A nanobody against myoglobin, one step at a time

The surface of myoglobin that this nanobody covers is mostly helical, with charged side chains and histidines lying among a few nonpolar ones. All structures and outcomes here are computed rather than measured, with each replacement judged by how a predictive model rates the interface.

The target, myoglobin: MGLSDGEWQLVLNAWGKVETDVAGHGQEVLIRLFTGHPETLEKFDKFKHLKTEAEMKASEDLKKHGNTVLTALGGILKKKGHHEAEVKHLAESHANKHKIPVKYLEFISDAIIHVLHDKHPSDFGADAQAAMSKALELFRNEMAAQYKVLGFHG

The starting nanobody: QVQLQESGGGLVQAGGSLRLSCAASGRTSRIYAMGWFRKAPGKEREFVAAIKRLVPSTYYADSVKGRFAFSRDNAKNTVYLQMNSLKPEDTAVYYCVATEVYGSISSSESYYSYWGQGTQVTVSS

Numbering runs sequentially along each chain and follows no antibody scheme. All three binding loops take part at the start: CDR1 reaches the target's Arg32, Glu53 and Asp110, CDR2 lies against Ile113, His114 and Gln129, and CDR3 meets His37, Phe107 and Asp110. Each step alters the parent, meaning the best design so far.

What happens when Val101 in CDR3, which only grazes the target's His37, changes to Gln? The replacement is predicted to improve binding and is carried forward. Gln101 lightly touches Gly36 as well as His37, and the binder's Arg30 gains a salt bridge to the target's Glu28. A longer polar side chain may suit this loop of myoglobin, though such faint contacts explain little.

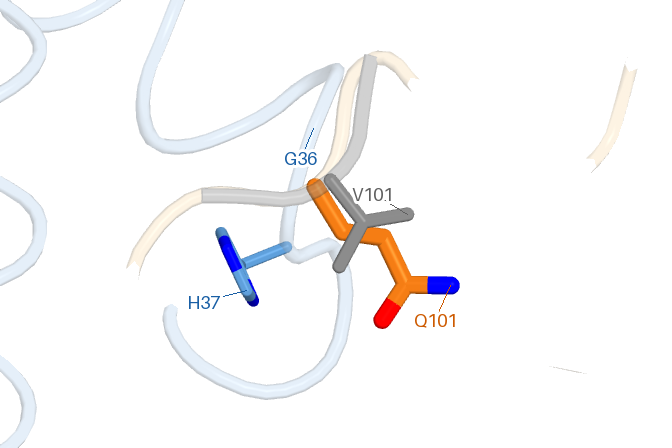
Val101 to Gln, with the old side chain gray, the new one orange, and the target's Gly36 and His37 blue. In every panel, a dashed line is a polar contact in that particular model; the description keeps to bonds found in a majority of the models.

Leu54 in CDR2 rests against the target's Ile113, His114, His117 and Gln129. How does its isomer fare, in Leu54 to Ile? It ranks worse, and the parent stays. Ile54 loses Ile113, while the neighboring binder residue Val55 loses the target's Ser133. Branching closer to the backbone probably fits this patch less well.

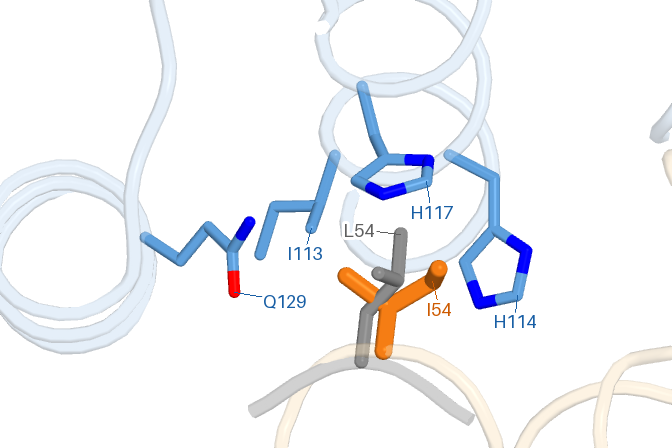
Leu54 to Ile, beside the target's Ile113, His114, His117 and Gln129.

What about Tyr32 to Leu together with Ser104 to Trp? The CDR1 tyrosine hydrogen-bonds to the target's Asp110 and lies against it and His114, while the CDR3 serine just brushes Glu106. The pair comes out far behind in the prediction, and the nanobody cannot be placed reliably. Either the lost ring or the added bulk could be responsible.

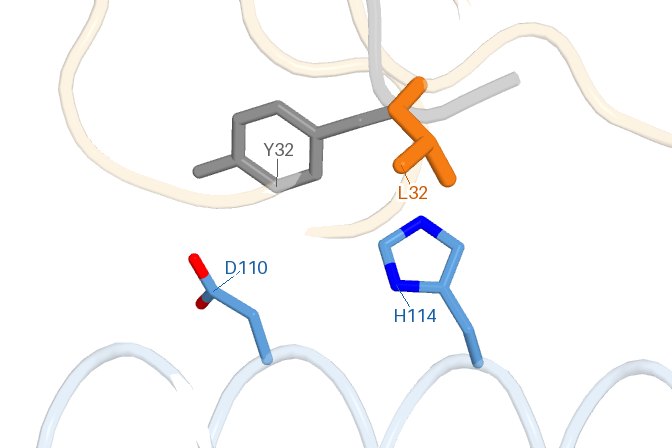
Tyr32 to Leu, near the target's Asp110 and His114.

How does a ring do on the patch formed by the target's Ile113, His114, His117 and Gln129, if we change Leu54 to Phe? This is a poorer predicted binder. Phe54 keeps only the histidines, and although contacts appear elsewhere, CDR1 loses salt bridges to the target's Glu28 and Glu53. The ring may shift the whole nanobody.

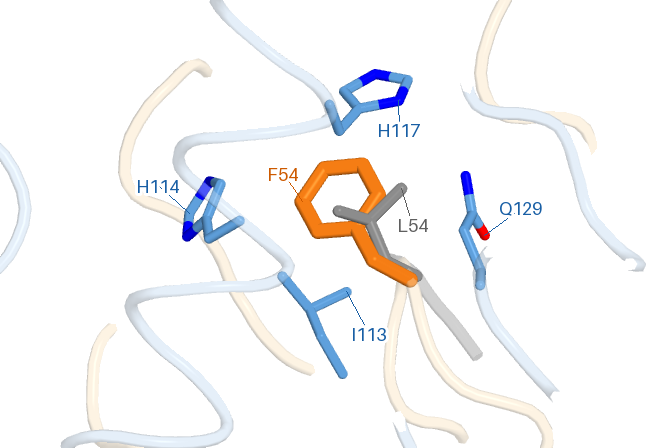
Leu54 to Phe, with the target's Ile113, His114, His117 and Gln129.

The binder's Gln101 makes only glancing contact with the target's Gly36 and His37. What follows from shortening it by one carbon, Gln101 to Asn? Predicted affinity decreases sharply. Asn101 brushes only Gly36, and the binder's Arg53 loses its packing against His114 and its salt bridge to Asp118. The small local change hardly explains so large an effect.

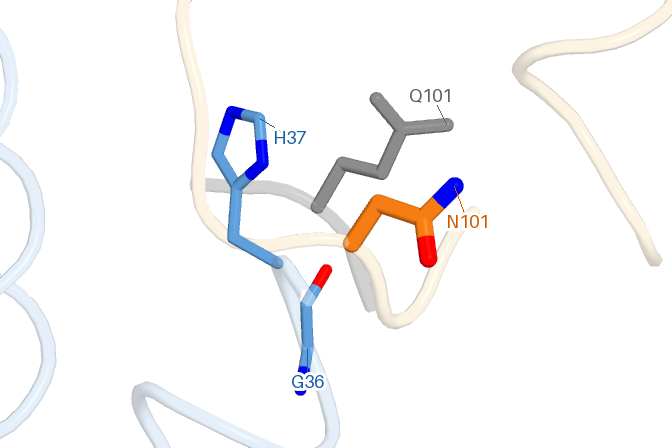
Gln101 to Asn, next to the target's Gly36 and His37.

Tyr102 in CDR3 nestles among the target's Arg32, His37, Phe107, Asp110, Ala111 and His114, with a backbone hydrogen bond to His37. What does removing its hydroxyl, Tyr102 to Phe, do? The design ranks about the same, and the parent keeps Tyr. Phe102 holds all those contacts but Arg32, while the binder's Arg30 loses its bridge to Glu28. The hydroxyl appears dispensable.

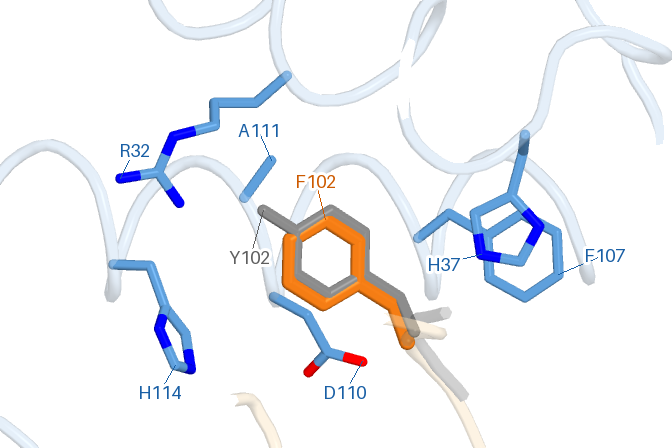
Tyr102 to Phe, among the target's Arg32, His37, Phe107, Asp110, Ala111 and His114.

And an aliphatic side chain in that same site by the target's His37 and Phe107, Tyr102 to Ile? This is predicted to impair binding severely, and no trustworthy arrangement of the complex emerges. Short and branched near the backbone, isoleucine probably cannot fill the space that either ring reaches.

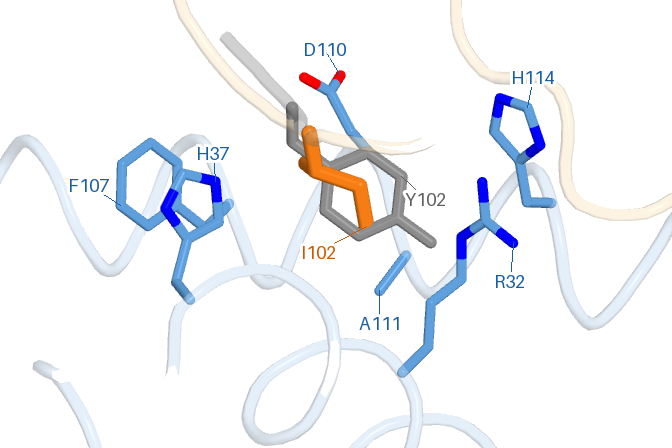
Tyr102 to Ile, with target residues including His37, Phe107 and Ala111.

What does Tyr32 to Leu do alone, where the tyrosine meets the target's Asp110 and His114? It ranks far worse, with no dependable placement of the binder. This replacement is therefore enough for a large predicted loss without Trp104, whose own effect remains unknown. Leucine presumably cannot mimic the flat ring and its hydroxyl.

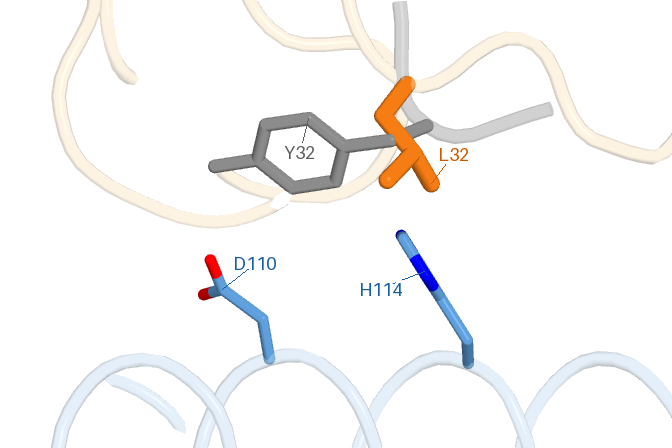
Tyr32 to Leu, beside the target's Asp110 and His114.

Ser29 in CDR1 makes a backbone hydrogen bond to the target's Arg32, and the binder's Tyr102 fills the site by His37 and Phe107. What comes of Ser29 to Asn with Tyr102 to Met? The pair comes out ahead in the prediction and becomes the parent. Asn29 skims His114 and Asp118, and Met102 keeps the tyrosine's contacts except His114. The binder's Arg30 and Glu100 gain backbone hydrogen bonds to the target's Arg32, though Arg30 loses its bridge to Glu28. Flexible, unbranched methionine may fit where isoleucine does not, but neither replacement can be credited alone.

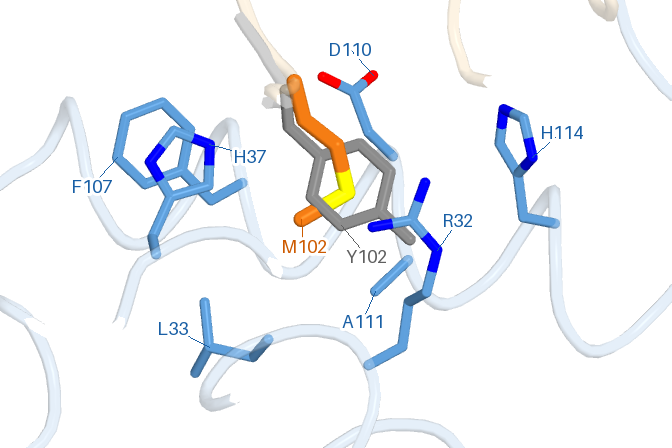
Tyr102 to Met, with target residues including Arg32, His37, Phe107 and Asp110.

The binder's Arg30 forms a salt bridge with the target's Glu53 and a backbone hydrogen bond with Arg32, while Ser104 grazes Glu106. How do Arg30 to Tyr and Ser104 to Asp fare together? Predicted affinity decreases. Tyr30 keeps the backbone bond but offers Glu53 only a hydrogen bond, and Asp104 brings a negative charge close to Glu106. Lost attraction and added repulsion are both plausible causes.

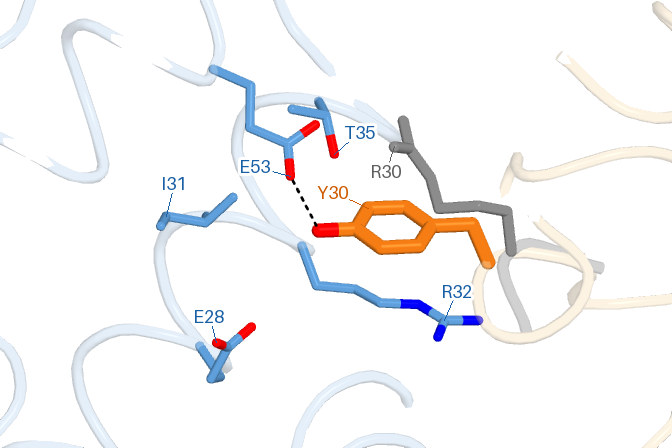
Arg30 to Tyr, with target residues including Glu28, Arg32 and Glu53.

What if Arg30 to Tyr, opposite the target's Glu53, comes instead with Leu54 to Ile, on the patch around Ile113? The result is a much poorer predicted binder. Tyr30 again trades the salt bridge for a hydrogen bond, Ile54 misses Ile113, and the binder's Val55 and Glu100 lose backbone hydrogen bonds to Gln129 and Arg32, respectively. Both replacements may contribute.

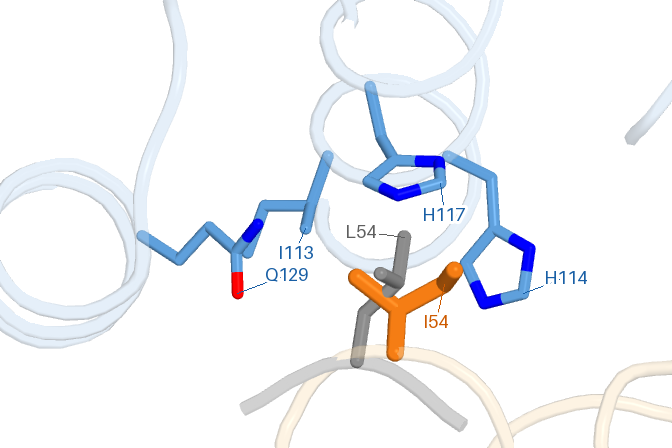
Leu54 to Ile, facing the target's Ile113, His114, His117 and Gln129.

How does this parent take Leu54 to Ile by itself, where leucine touches the target's Ile113, His114, His117 and Gln129? It ranks far worse, a larger setback than in the earlier parent. Ile54 again misses Ile113, and the binder's Val55 lets go of Gln129 and Ser133. Leucine's shape seems to seat its neighbor as well as itself.

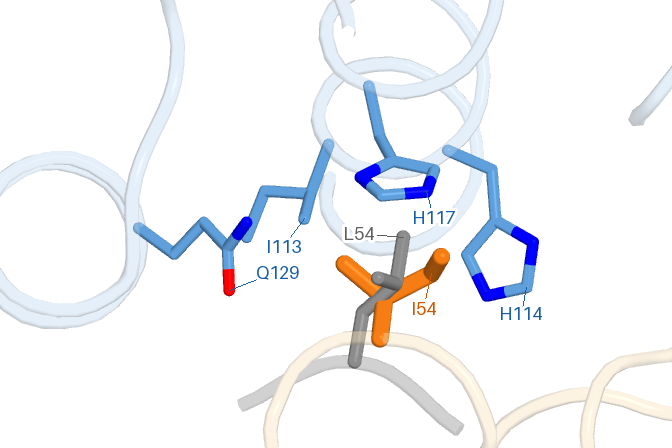
Leu54 to Ile, shown with the target's Ile113, His114, His117 and Gln129.

In CDR3, Glu100 and Gly103 make backbone hydrogen bonds to the target's Arg32 and Asp110, respectively. What do Glu100 to Asp and Gly103 to Asn do? Together they are predicted to impair binding greatly, leaving the binder's position uncertain. Glycine allows close approaches and unusual backbone angles that asparagine may hinder, but the shorter acid could also matter.

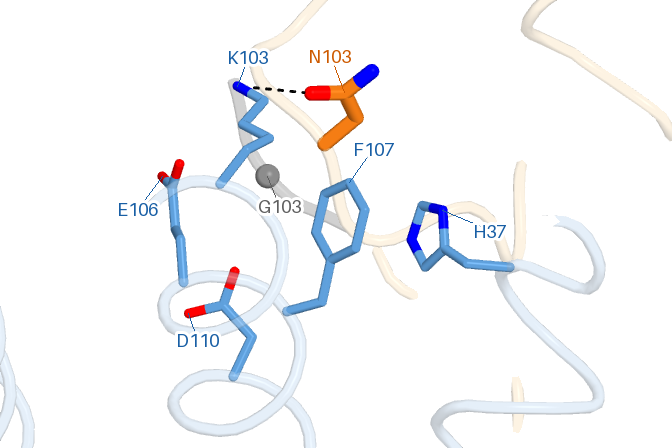
Gly103 to Asn, with target residues including Glu106, Phe107 and Asp110.

What about a small side chain with a hydroxyl, Tyr32 to Ser, where the binder's ring lies on the target's Asp110 and His114? This comes out behind in the prediction. Ser32 scarcely reaches His114, and the binder's Val55 loses Ile113 and Gln129, although its Lys52 gains a salt bridge to Asp110. Taken with the leucine result, this suggests that the ring's broad surface matters.

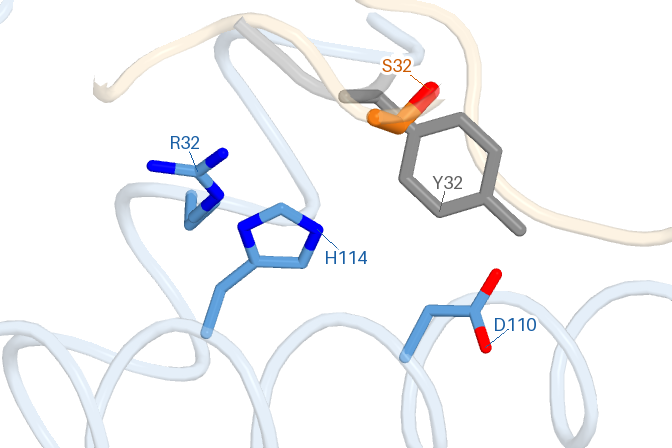
Tyr32 to Ser, near the target's Arg32, Asp110 and His114.

The binder's Asn29 lightly touches the target's His114 and Asp118, and Leu54 sits on the Ile113 patch. How do Asn29 to Lys and Leu54 to Tyr compare with the parent? Predicted affinity decreases steeply, and the modelled complex is too uncertain to read contacts from. A poorly fitting ring at 54 would agree with the phenylalanine result, though the lysine's share is unknown.

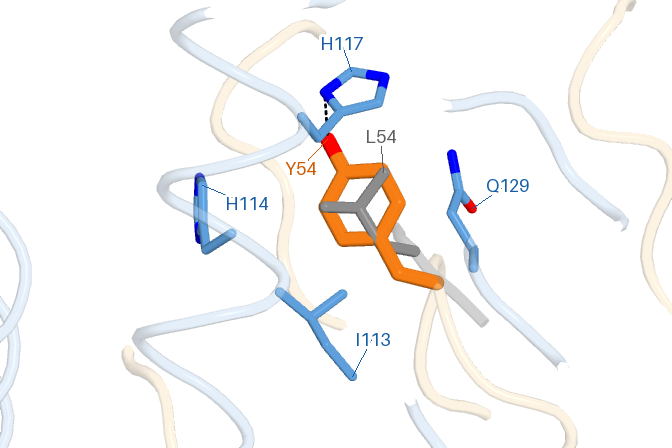
Leu54 to Tyr, beside the target's Ile113, His114, His117 and Gln129.

Thr99 in CDR3 has no consistent contact with myoglobin. What does removing a methyl group, Thr99 to Ser, do? It gives a better predicted binder, which becomes the parent. Ser99 makes no lasting contact either, but the interface rearranges. The binder's Tyr32 moves its hydrogen bond from the target's Asp110 to Arg32, and Lys52 forms a salt bridge with Asp110. In CDR1, Asn29 takes over from Arg30 the backbone bond to the target's Arg32, and Arg27 loses its bridge to Glu53. The effect is presumably indirect, through the way the loops sit.

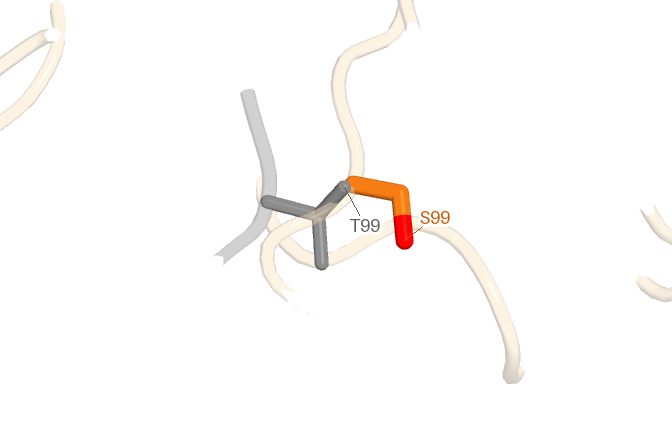
Thr99 to Ser, with no target residue close enough to be drawn.

With the binder's Asn29 now making that backbone bond to the target's Arg32, what does Asn29 to Arg bring? Predicted binding is essentially unchanged, so Asn stays. Arg29 keeps the bond and adds salt bridges to Glu28 and Asp118, but it presses against the positive Arg32, and the binder's Arg53 loses its packing against His114. Gains and costs may cancel.

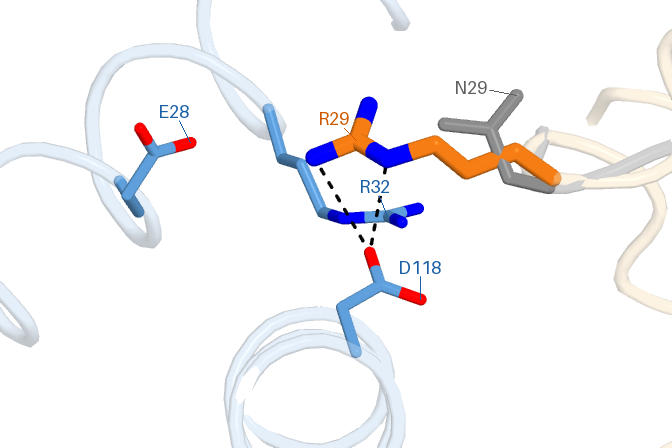
Asn29 to Arg, among the target's Glu28, Arg32 and Asp118.

The parent's Met102 lies against the target's His37, Phe107, Asp110 and Ala111, and its Ser104 now hydrogen-bonds to Glu106. What happens with Met102 to Tyr and Ser104 to Glu? The design ranks far worse and is set aside. Tyr102 adds contacts with Arg32 and His114, but Glu104 merely brushes Glu106, and the binder's Lys52 loses its bridge to Asp110. Since earlier parents tolerate tyrosine, an acid facing Glu106 is a reasonable suspect, though no step isolates it.

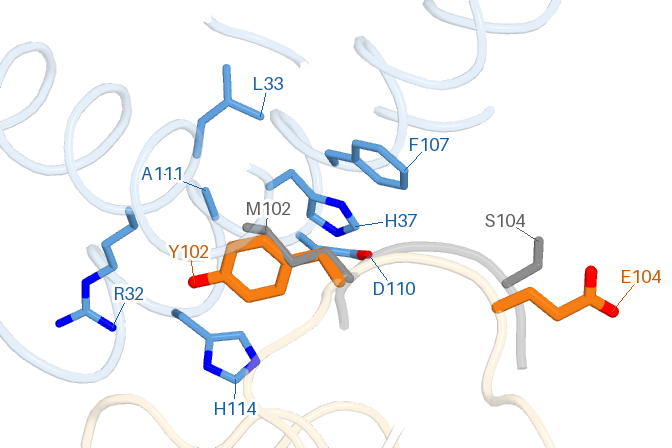
Met102 to Tyr and Ser104 to Glu, with target residues including His37, Phe107 and Asp110.

The best design overall carries Ser29 to Asn, Thr99 to Ser, Val101 to Gln and Tyr102 to Met. It ranks far better than the start, and its interface is predicted with confidence.

Its sequence: QVQLQESGGGLVQAGGSLRLSCAASGRTNRIYAMGWFRKAPGKEREFVAAIKRLVPSTYYADSVKGRFAFSRDNAKNTVYLQMNSLKPEDTAVYYCVASEQMGSISSSESYYSYWGQGTQVTVSS

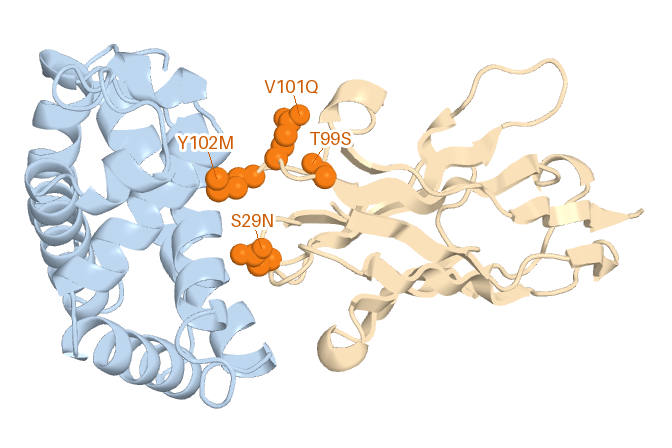
The whole final complex, with myoglobin pale blue, the nanobody pale orange, and side chains that differ from the start as orange spheres.

So what does this surface want from a binder? The predictions favor an interface carried by binder positions 32, 54 and 102. They prefer tyrosine at 32, against the target's Asp110 and His114, and leucine at 54, reaching Ile113 as well as His114, His117 and Gln129. At 102 they accept an aromatic ring or methionine against His37, Phe107 and Ala111.

Around that core, they favor glutamine at 101 and serine at 99. On the weaker evidence of paired replacements, they also favor keeping the binder's Arg30 opposite the target's Glu53, along with Glu100, Gly103 and a small neutral residue at 104. They argue against isoleucine at 54 or 102, a ring at 54, a smaller side chain at 32, asparagine at 101, and probably a negative charge beside the target's Glu106.